Interviewer: A tryptophan in a loop near the chain's end marks the site on our target, a tail fiber protein from Enterobacterales.

The target sequence is: MTIYYSPATGGLYPDGEKYNSLPPDAVEITAELYSELINGQSAGKNITQNGSGLPYLSDPVIDHVADAAVMRSGLRAVADAEIAPLQDAVDLGIATDAETAALTEWKKYRVLLNRVDTSAAPEIEWPTQPGERAS

The starting design, a 91-residue minibinder with three helices, is: SEKEIKKAIKALEKRIKKIGDDQKALPENGTFTPEGLEEVKKKIKRAKKIAYKLLFKSPKLPPLLSKLVRILRALERFKKNVEFTLAYMYQ

Backbone model:
């Protein structure tokens, strides 16, 4: 079995016969390296490349700003998912009072999320999600 | 609770380990096909949903938050690997 790595895509391409094409920068790697890279990726390590384009594992540098950006993006996705059906109910004029109130709370949360300055990480005061007090 | 969130994070880490093991097994057992890769992609999607739910419960617990962010980044890398692989299989 032939295994390839592409620096440009960052992709791992096992079983080279299965592809109609490969990225033009694909380089062959051993099965042992492939297994090591998958295991390290599962443990949260980064796959980077050396000067020859060969991949290796590195520990992620703690980057509080990048981590905060991922956090804000994820929290915004949650807010969007909560807002969409509530907004539909309001738009159709069939929202209950509880749904209208929930919509307002989720929209406030999303506004506050958009205002979070991720460059201030790790000293960020994240807004409280609607319903977090229901333990 | 914090204890329940920690337990759920450990379970999520086991899911990610399994996703990696499943991905490695596809070429070895002859299931390295678009269908086999779509099954791995479904497992990644489920793990991401769990991670986002835990993220929602954890914003006040910074060490657990960092763990969840790292988990989400790992899952995103697995997702991109699968998507690139599928794109080159279909070409």
């Amino acid at each position: 079995m032939t295994i390839y790595y592409s620096p440009a895509t960052g992709g791992l391409y096992p079983d080279g016969e299965k592809y109609n094409s490969l990225p033009p920068d694909a380089v062959e790697i051993t099965a042992e390296l492939y297994s090591e890279l998958i295991n390290g990726q599962s443990a949260g390590k980064n796959i980077t490349q050396n000067g020859s384009g060969l991949p290796y594992l590195s520990d992620p540098v703690i980057d509080h700003v990048a981590d905060a950006a991922v956090m804000r993006s994820g929290l915004r996705a949650v807010a969007d998912a909560e807002i969409a059906p509530l907004q539909d109910a309001v738009d159709l004029g069939i929202a209950t009072d509880a749904e209208t109130a929930a919509l307002t709370e989720w929209k406030k949360y999303r506004v506050l999320l958009n205002r979070v300055d991720t460059s201030a990480a790790p000293e960020i005061e994240w807004p409280t999600q609607p319903g977090e007090r229901a333990s | 609770s914090e204890k329940e969130i920690k337990k759920a994070i450990k379970a999520l880490e086991k899911r990610i380990k399994k996703i990696g093991d499943d991905q490695k097994a596809l070429p070895e057992n002859g299931t390295f096909t678009p269908e086999g890769l779509e099954e791995v992609k479904k497992k990644i999607k489920r793990a991401k949903k769990i991670a986002y739910k835990l993220l929602f419960k954890s914003p006040k617990l910074p060490p657990l938050l960092s763990k969840l962010v790292r988990i989400l980044r790992a899952l995103e890398r697995f997702k991109k690997n699968v998507e690139f692989t599928l794109a080159y299989m279909y070409q």

What are the comparisons based on?

Designer: Every structure and binding verdict here comes from computation, with no experimental measurement behind it. Each mutant of the binder is compared with the incumbent, the best design so far.

Interviewer: In the binder, Ile16 rests against target Ser42, Gln23 grazes Tyr34 and Ile38, and Leu55 meets Met71 and Leu75. Is predicted binding better after I16A, Q23E and L55M, or not?

Designer: Not. It's far worse, so the starting design stays. The mutant cannot be placed reliably on the target, which leaves no contacts to explain the loss or single out a mutation.

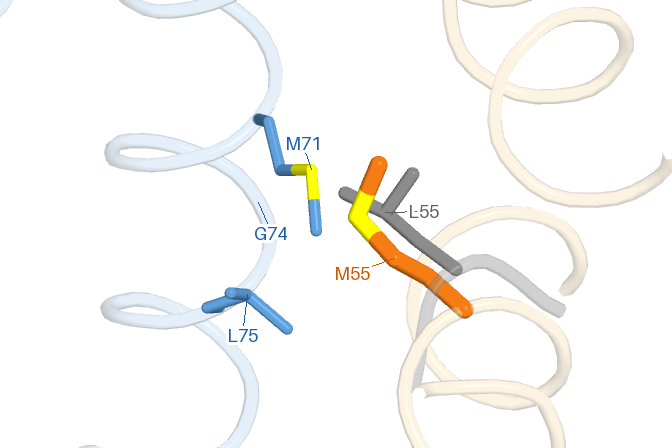
L55M beside target Met71, Gly74 and Leu75, with the old side chain gray, the new one orange and target residues blue. Here and below, any dashes link polar atoms that lie close in one sampled model; only those that persist from model to model count as bonds in the text.

Interviewer: Binder Pro59, in the loop after helix 2, only brushes target Met71, Trp126 and Glu132. Which direction does modelled binding move with P59V?

Designer: Upward, by a lot, and this becomes the incumbent. Val59 settles against target Leu75 and the loop tryptophan, Trp126. Its branched, nonpolar side chain probably fills that hydrophobic patch better than proline's ring. Elsewhere, binder Asn81 gains a hydrogen bond to the backbone of target Leu12.

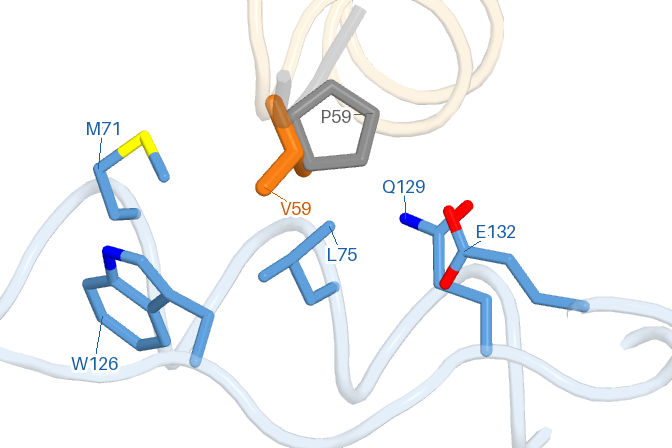
P59V with target Met71, Leu75 and Trp126.

Interviewer: Phe78, on binder helix 3, lies against target Ile38, Gln41 and Ser42. In predicted binding, is F78M an improvement or a regression?

Designer: Neither; it performs on par and is not kept. Methionine gives up Ile38 but retains Gln41 and Ser42, suggesting that this spot does not require an aromatic ring.

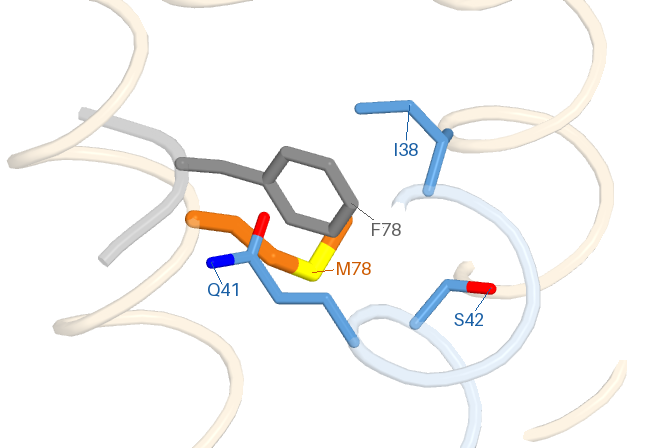
F78M with target Ile38, Gln41 and Ser42.

Interviewer: On binder helix 2, Lys53 skims target Val78, and Leu55 meets Met71 and Gly74. Binder Phe56 nestles among Leu75, Val78, Trp106, Tyr109 and Gln129. Is computed binding better after K53R, L55Y and F56D, or not?

Designer: Not. It's far worse. Arg53 finds no stable partner, while Tyr55 reaches target Met71, Leu75 and Trp126, hydrogen-bonding to the last. Asp56 keeps only Gln129. Putting a small, charged group into a hydrophobic pocket is a plausible cause, though the mutations are not separated.

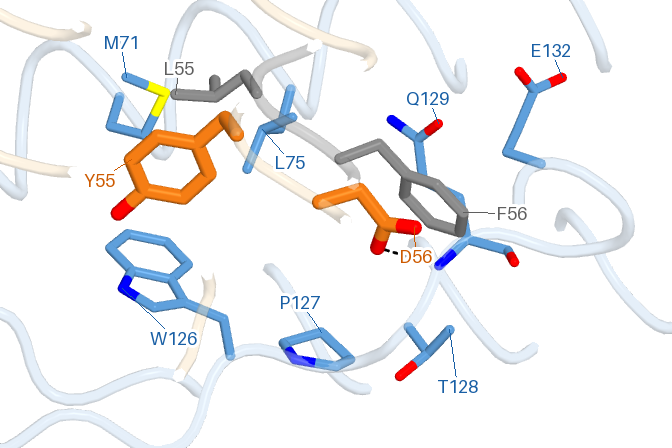
F56D and L55Y with target Met71, Leu75, Trp126 and Gln129.

Interviewer: Binder Ile16, on helix 1, touches target Ser42, and Phe84, on helix 3, touches target Thr9 and Tyr13. Which direction does predicted binding move with I16V and F84M?

Designer: Upward, and both carry forward. Val16 and Met84 keep the same partners, and binder Met89 picks up target Lys18. The contacts change too little to explain the gain or assign credit.

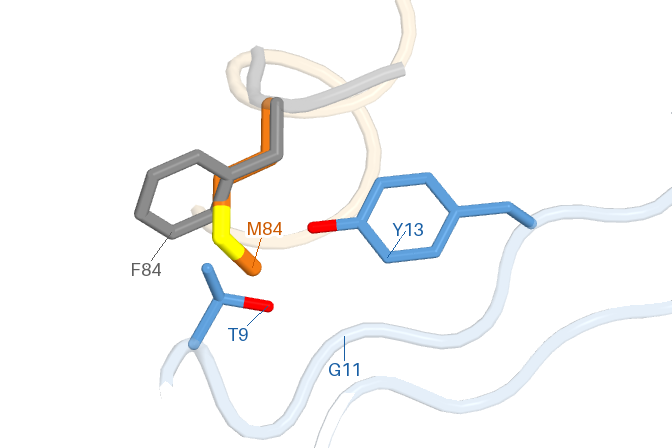
F84M with target Thr9, Gly11 and Tyr13.

Interviewer: In this incumbent, Phe78 still meets target Ile38, Gln41 and Ser42. Is F78M now a predicted improvement or a regression?

Designer: Neither; it is level again, so phenylalanine stays. Met78 holds Gln41 and Ser42. The hydrogen bond to target Leu12's backbone passes from binder Asn81 to Thr85, and such exchanges may roughly cancel.

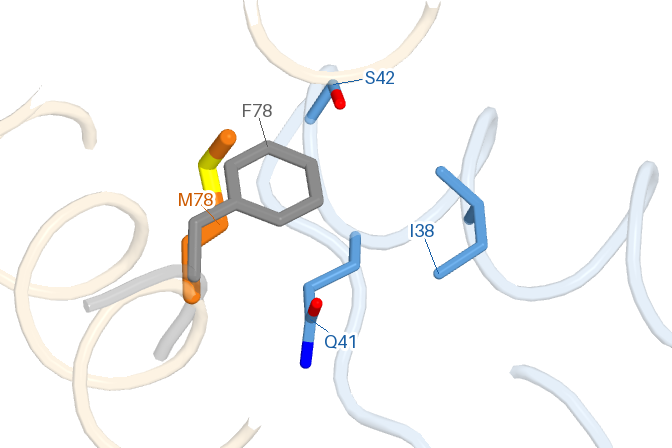
F78M beside target Ile38, Gln41 and Ser42.

Interviewer: Gly20, on binder helix 1, hardly reaches target Ile38 and Ser42. Is modelled binding better after G20M, or not?

Designer: Not. It's worse. Met20 does contact Ser42, but binder Val16 loses that serine and binder Phe78 loses Ile38. Glycine has no side chain, so it may allow a close approach that methionine obstructs.

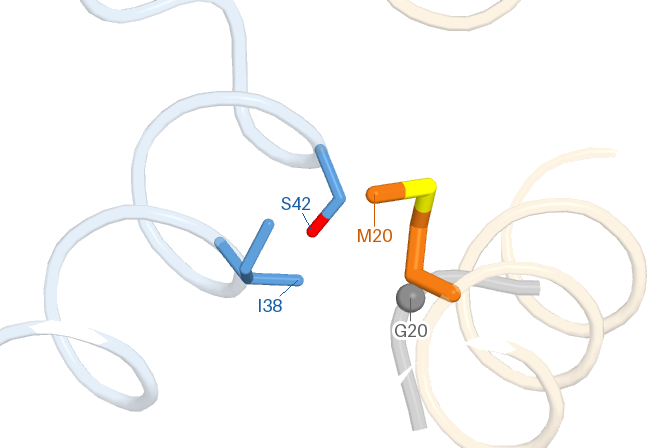
G20M with target Ile38 and Ser42.

Interviewer: On binder helix 3, Leu72 leans on target Val70 and Arg77 hydrogen-bonds to target Asn46. Which direction does computed binding move with L72Y and R77K?

Designer: Nowhere; it stays flat, and neither is kept. Tyr72 still meets Val70. Lys77 preserves the Asn46 bond, touches target Gln41 and bonds to the backbone of Lys45. Both replacements appear to do much the same job as before.

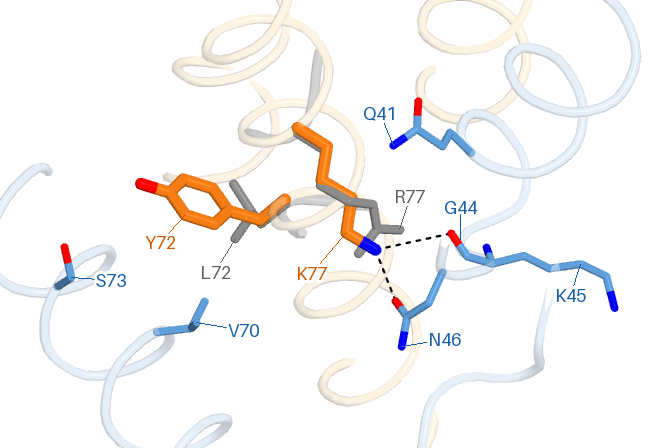
R77K and L72Y with target Gln41, Lys45, Asn46 and Val70.

Interviewer: Binder Val59 sits against target Leu75 and Trp126, and binder Met84 against Thr9 and Tyr13. In predicted binding, is V59A with M84Q an improvement or a regression?

Designer: A regression. Ala59 only grazes target Met71 and Trp126, and binder Phe56 loses Leu75, Val78 and Trp106. Gln84 keeps Tyr13 and hydrogen-bonds to Thr9's backbone. Shrinking the valine may loosen the hydrophobic cluster, although taking a polar glutamine out of water could also cost something.

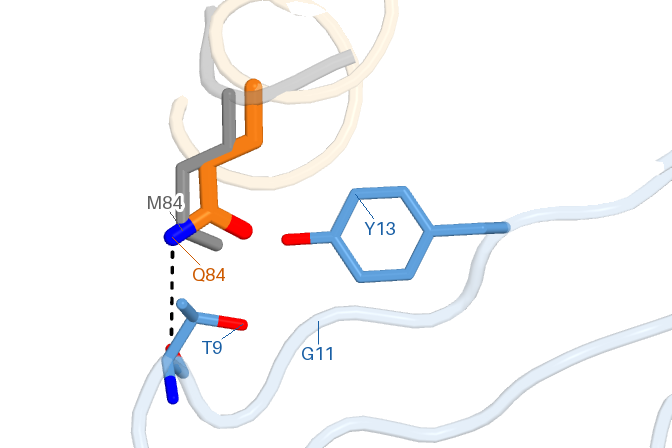
M84Q with target Thr9, Gly11 and Tyr13.

Interviewer: Binder Phe32, in the loop after helix 1, touches target Pro14, Asp15, Lys18 and Tyr19. On binder helix 3, Leu65 meets target Met71, and Phe78 meets Ile38, Gln41 and Ser42. Is expected binding better after F32W, L65A and F78M, or not?

Designer: Better, yes, and all three enter the incumbent. Trp32 lies across target Met1, Ile3, Leu12, Tyr13, Pro14 and Tyr34. Ala65 keeps Met71, and Met78 keeps Gln41 and Ser42. The larger ring plausibly suits its mostly nonpolar surroundings, but the gain belongs to the combination.

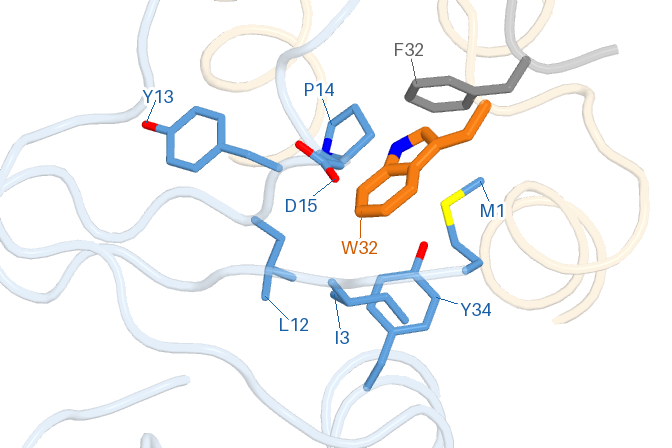
F32W with target Met1, Ile3, Leu12, Tyr13, Pro14 and Tyr34.

Interviewer: Pro27, on binder helix 1, now rests on target Met1, Ile3 and Tyr34. Which direction does predicted binding move with P27D?

Designer: Downward. Asp27 touches target Met1 and Pro14 but leaves Ile3 and Tyr34, and binder Gln23 loses its hold on Tyr34 and Ile38. A carboxylate is costly to strip of water, so it probably suits this greasy surface less well than proline.

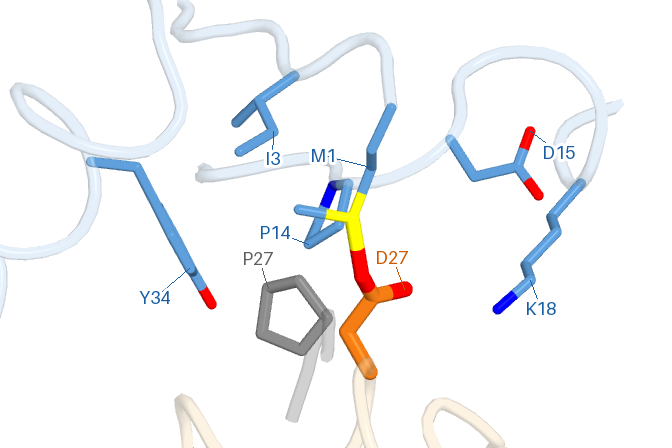
P27D with target Met1, Ile3, Pro14 and Tyr34.

Interviewer: Binder Trp32 covers the patch around target Ile3, Leu12 and Tyr34, while Met78 touches target Gln41 and Ser42. In modelled binding, is W32R with M78F an improvement or a regression?

Designer: A large regression. Arg32 forms a salt bridge with target Asp15 but abandons the patch, while Phe78 keeps methionine's partners. Since swapping those two residues at 78 is neutral in earlier designs, position 32 is the likelier cause. The ion pair seems a poor substitute for broad nonpolar contact.

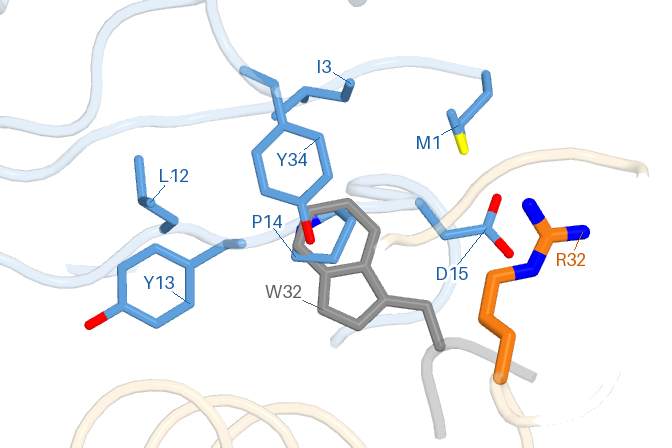
W32R with target Ile3, Leu12, Pro14, Asp15 and Tyr34.

Interviewer: Lys17, on binder helix 1, brushes target Ser42. Arg73, on helix 3, forms a salt bridge with target Asp67 and touches Val70. Is computed binding better after K17R and R73Q, or not?

Designer: Not better; unchanged, and the incumbent stands. Arg17 remains marginal, while Gln73 hydrogen-bonds to Asp67 and keeps Val70. Binder Arg70 takes up a salt bridge with Asp67, which may compensate.

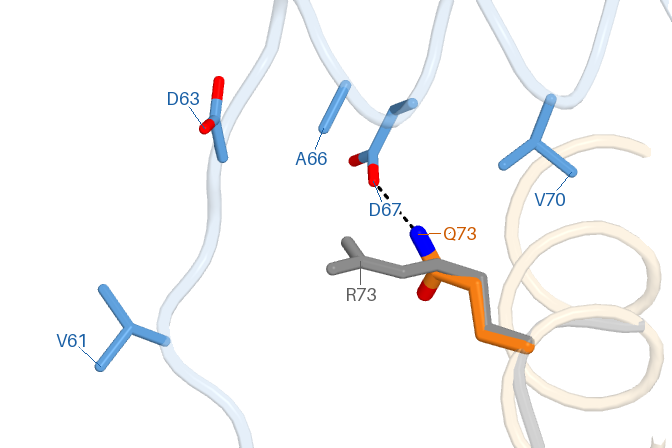
R73Q with target Asp67 and Val70.

Interviewer: Binder Lys53 only skims target Val78, and Leu55 rests on target Met71. Which direction does predicted binding move with K53E and L55F?

Designer: Steeply downward. Glu53 makes no lasting contact. Phe55 meets target Met71 and Gly74, but binder Tyr52 loses Gly74 and Ala77, and binder Phe56 shifts toward those residues and off Leu75. The bulkier ring may unseat helix 2, though the charge reversal could contribute too.

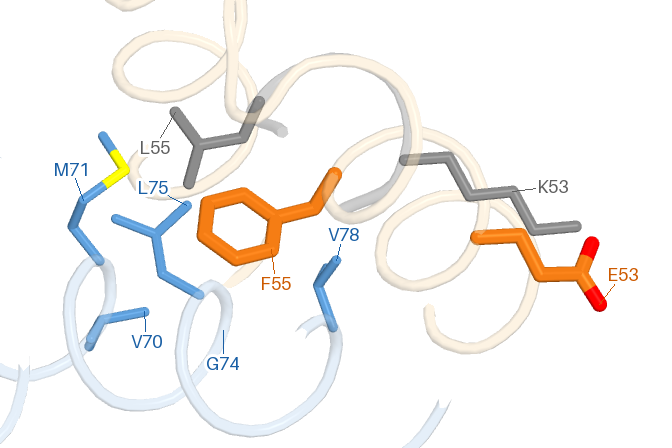
L55F and K53E with target Met71, Gly74, Leu75 and Val78.

Interviewer: Binder Gln23 touches target Ile38 and bonds through its own backbone to Tyr34. Binder Pro27 and Trp32 share target Met1, Ile3 and Tyr34. Is the mutant with Q23L, P27Q and W32F a predicted improvement or a regression?

Designer: A regression. Leu23 keeps Ile38 without the bond, and Gln27 meets target Ile3, Pro14 and Tyr34. Phe32 lies against Pro14 alone, with a backbone hydrogen bond to target Lys18. Thinner coverage of the patch could explain it, but no mutation is isolated.

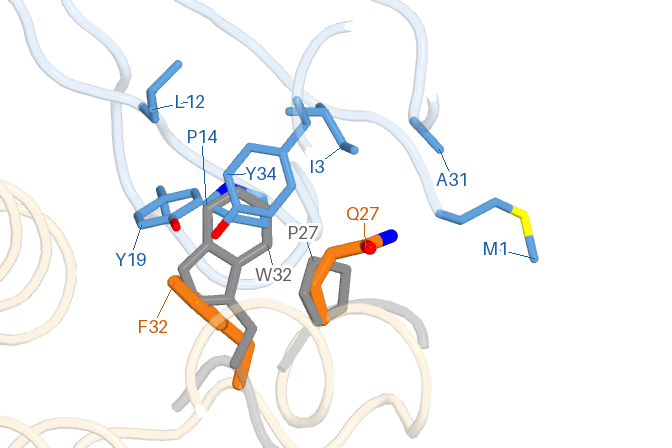
W32F and P27Q with target Met1, Ile3, Pro14 and Tyr34.

Interviewer: Binder Tyr52 touches target Gly74 and Ala77. Late in helix 3, Tyr88 lies among target Tyr13, Pro14, Tyr19, Asn20 and Leu22, bonding to the backbones of Pro14, Gly16 and Asn20. Binder Tyr90 grazes Asn20. Is modelled binding better after Y52Q, Y88I and Y90S, or not?

Designer: Not better; about the same, so none is kept. Gln52 retains Gly74, Ile88 meets target Tyr13, Tyr19 and Ser21, and Ser90 has no regular partner. Binder Trp32 gains a bond to Pro14's backbone, but the contacts do not really explain why losing Tyr88's network is tolerated.

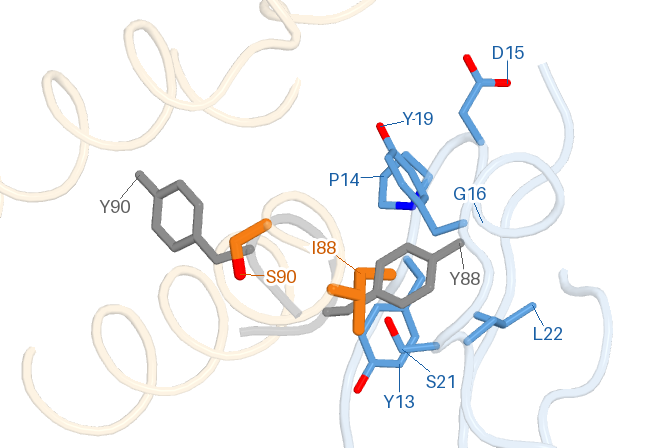
Y88I and Y90S with target Tyr13, Pro14, Tyr19 and Ser21.

Interviewer: Which design ranks highest overall?

Designer: The one carrying I16V, F32W, P59V, L65A, F78M and F84M. It is predicted to bind far better than the start, with a confidently modelled interface.

Its sequence is: SEKEIKKAIKALEKRVKKIGDDQKALPENGTWTPEGLEEVKKKIKRAKKIAYKLLFKSVKLPPLASKLVRILRALERMKKNVEMTLAYMYQ

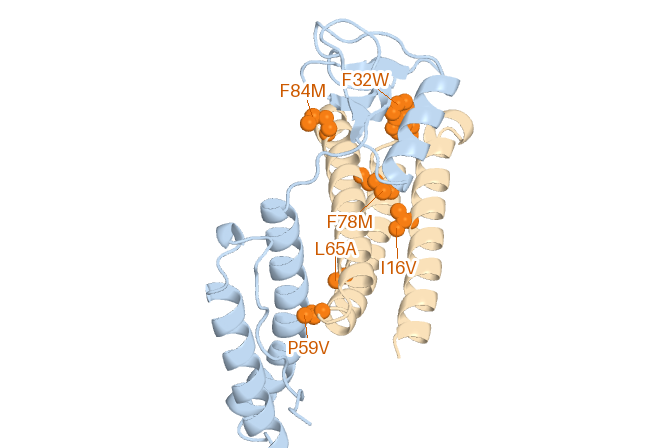
The final complex, with the target pale blue, the binder pale orange and side chains that differ from the start as orange spheres.

Interviewer: What does this target want from a binder?

Designer: The predictions favor covering two hydrophobic patches. Around target Leu75, Trp106 and Trp126, they favor a branched valine at binder position 59, beside aromatic Phe56 and moderately sized Leu55. Around target Met1, Ile3 and Tyr34, they favor a broad tryptophan ring at binder position 32 and a compact, nonpolar proline at 27. Positions 59 and 27 have support from single mutations; the others are inferred from combinations.

They allow more freedom along binder helix 3: phenylalanine or methionine at 78 and, in the combinations seen, glutamine at 73, lysine at 77 and isoleucine at 88. They disfavor methionine's bulk at binder Gly20, and mutants that put charge at 27, 32 or 56, place an aromatic ring at 55, or shrink Val59 to alanine.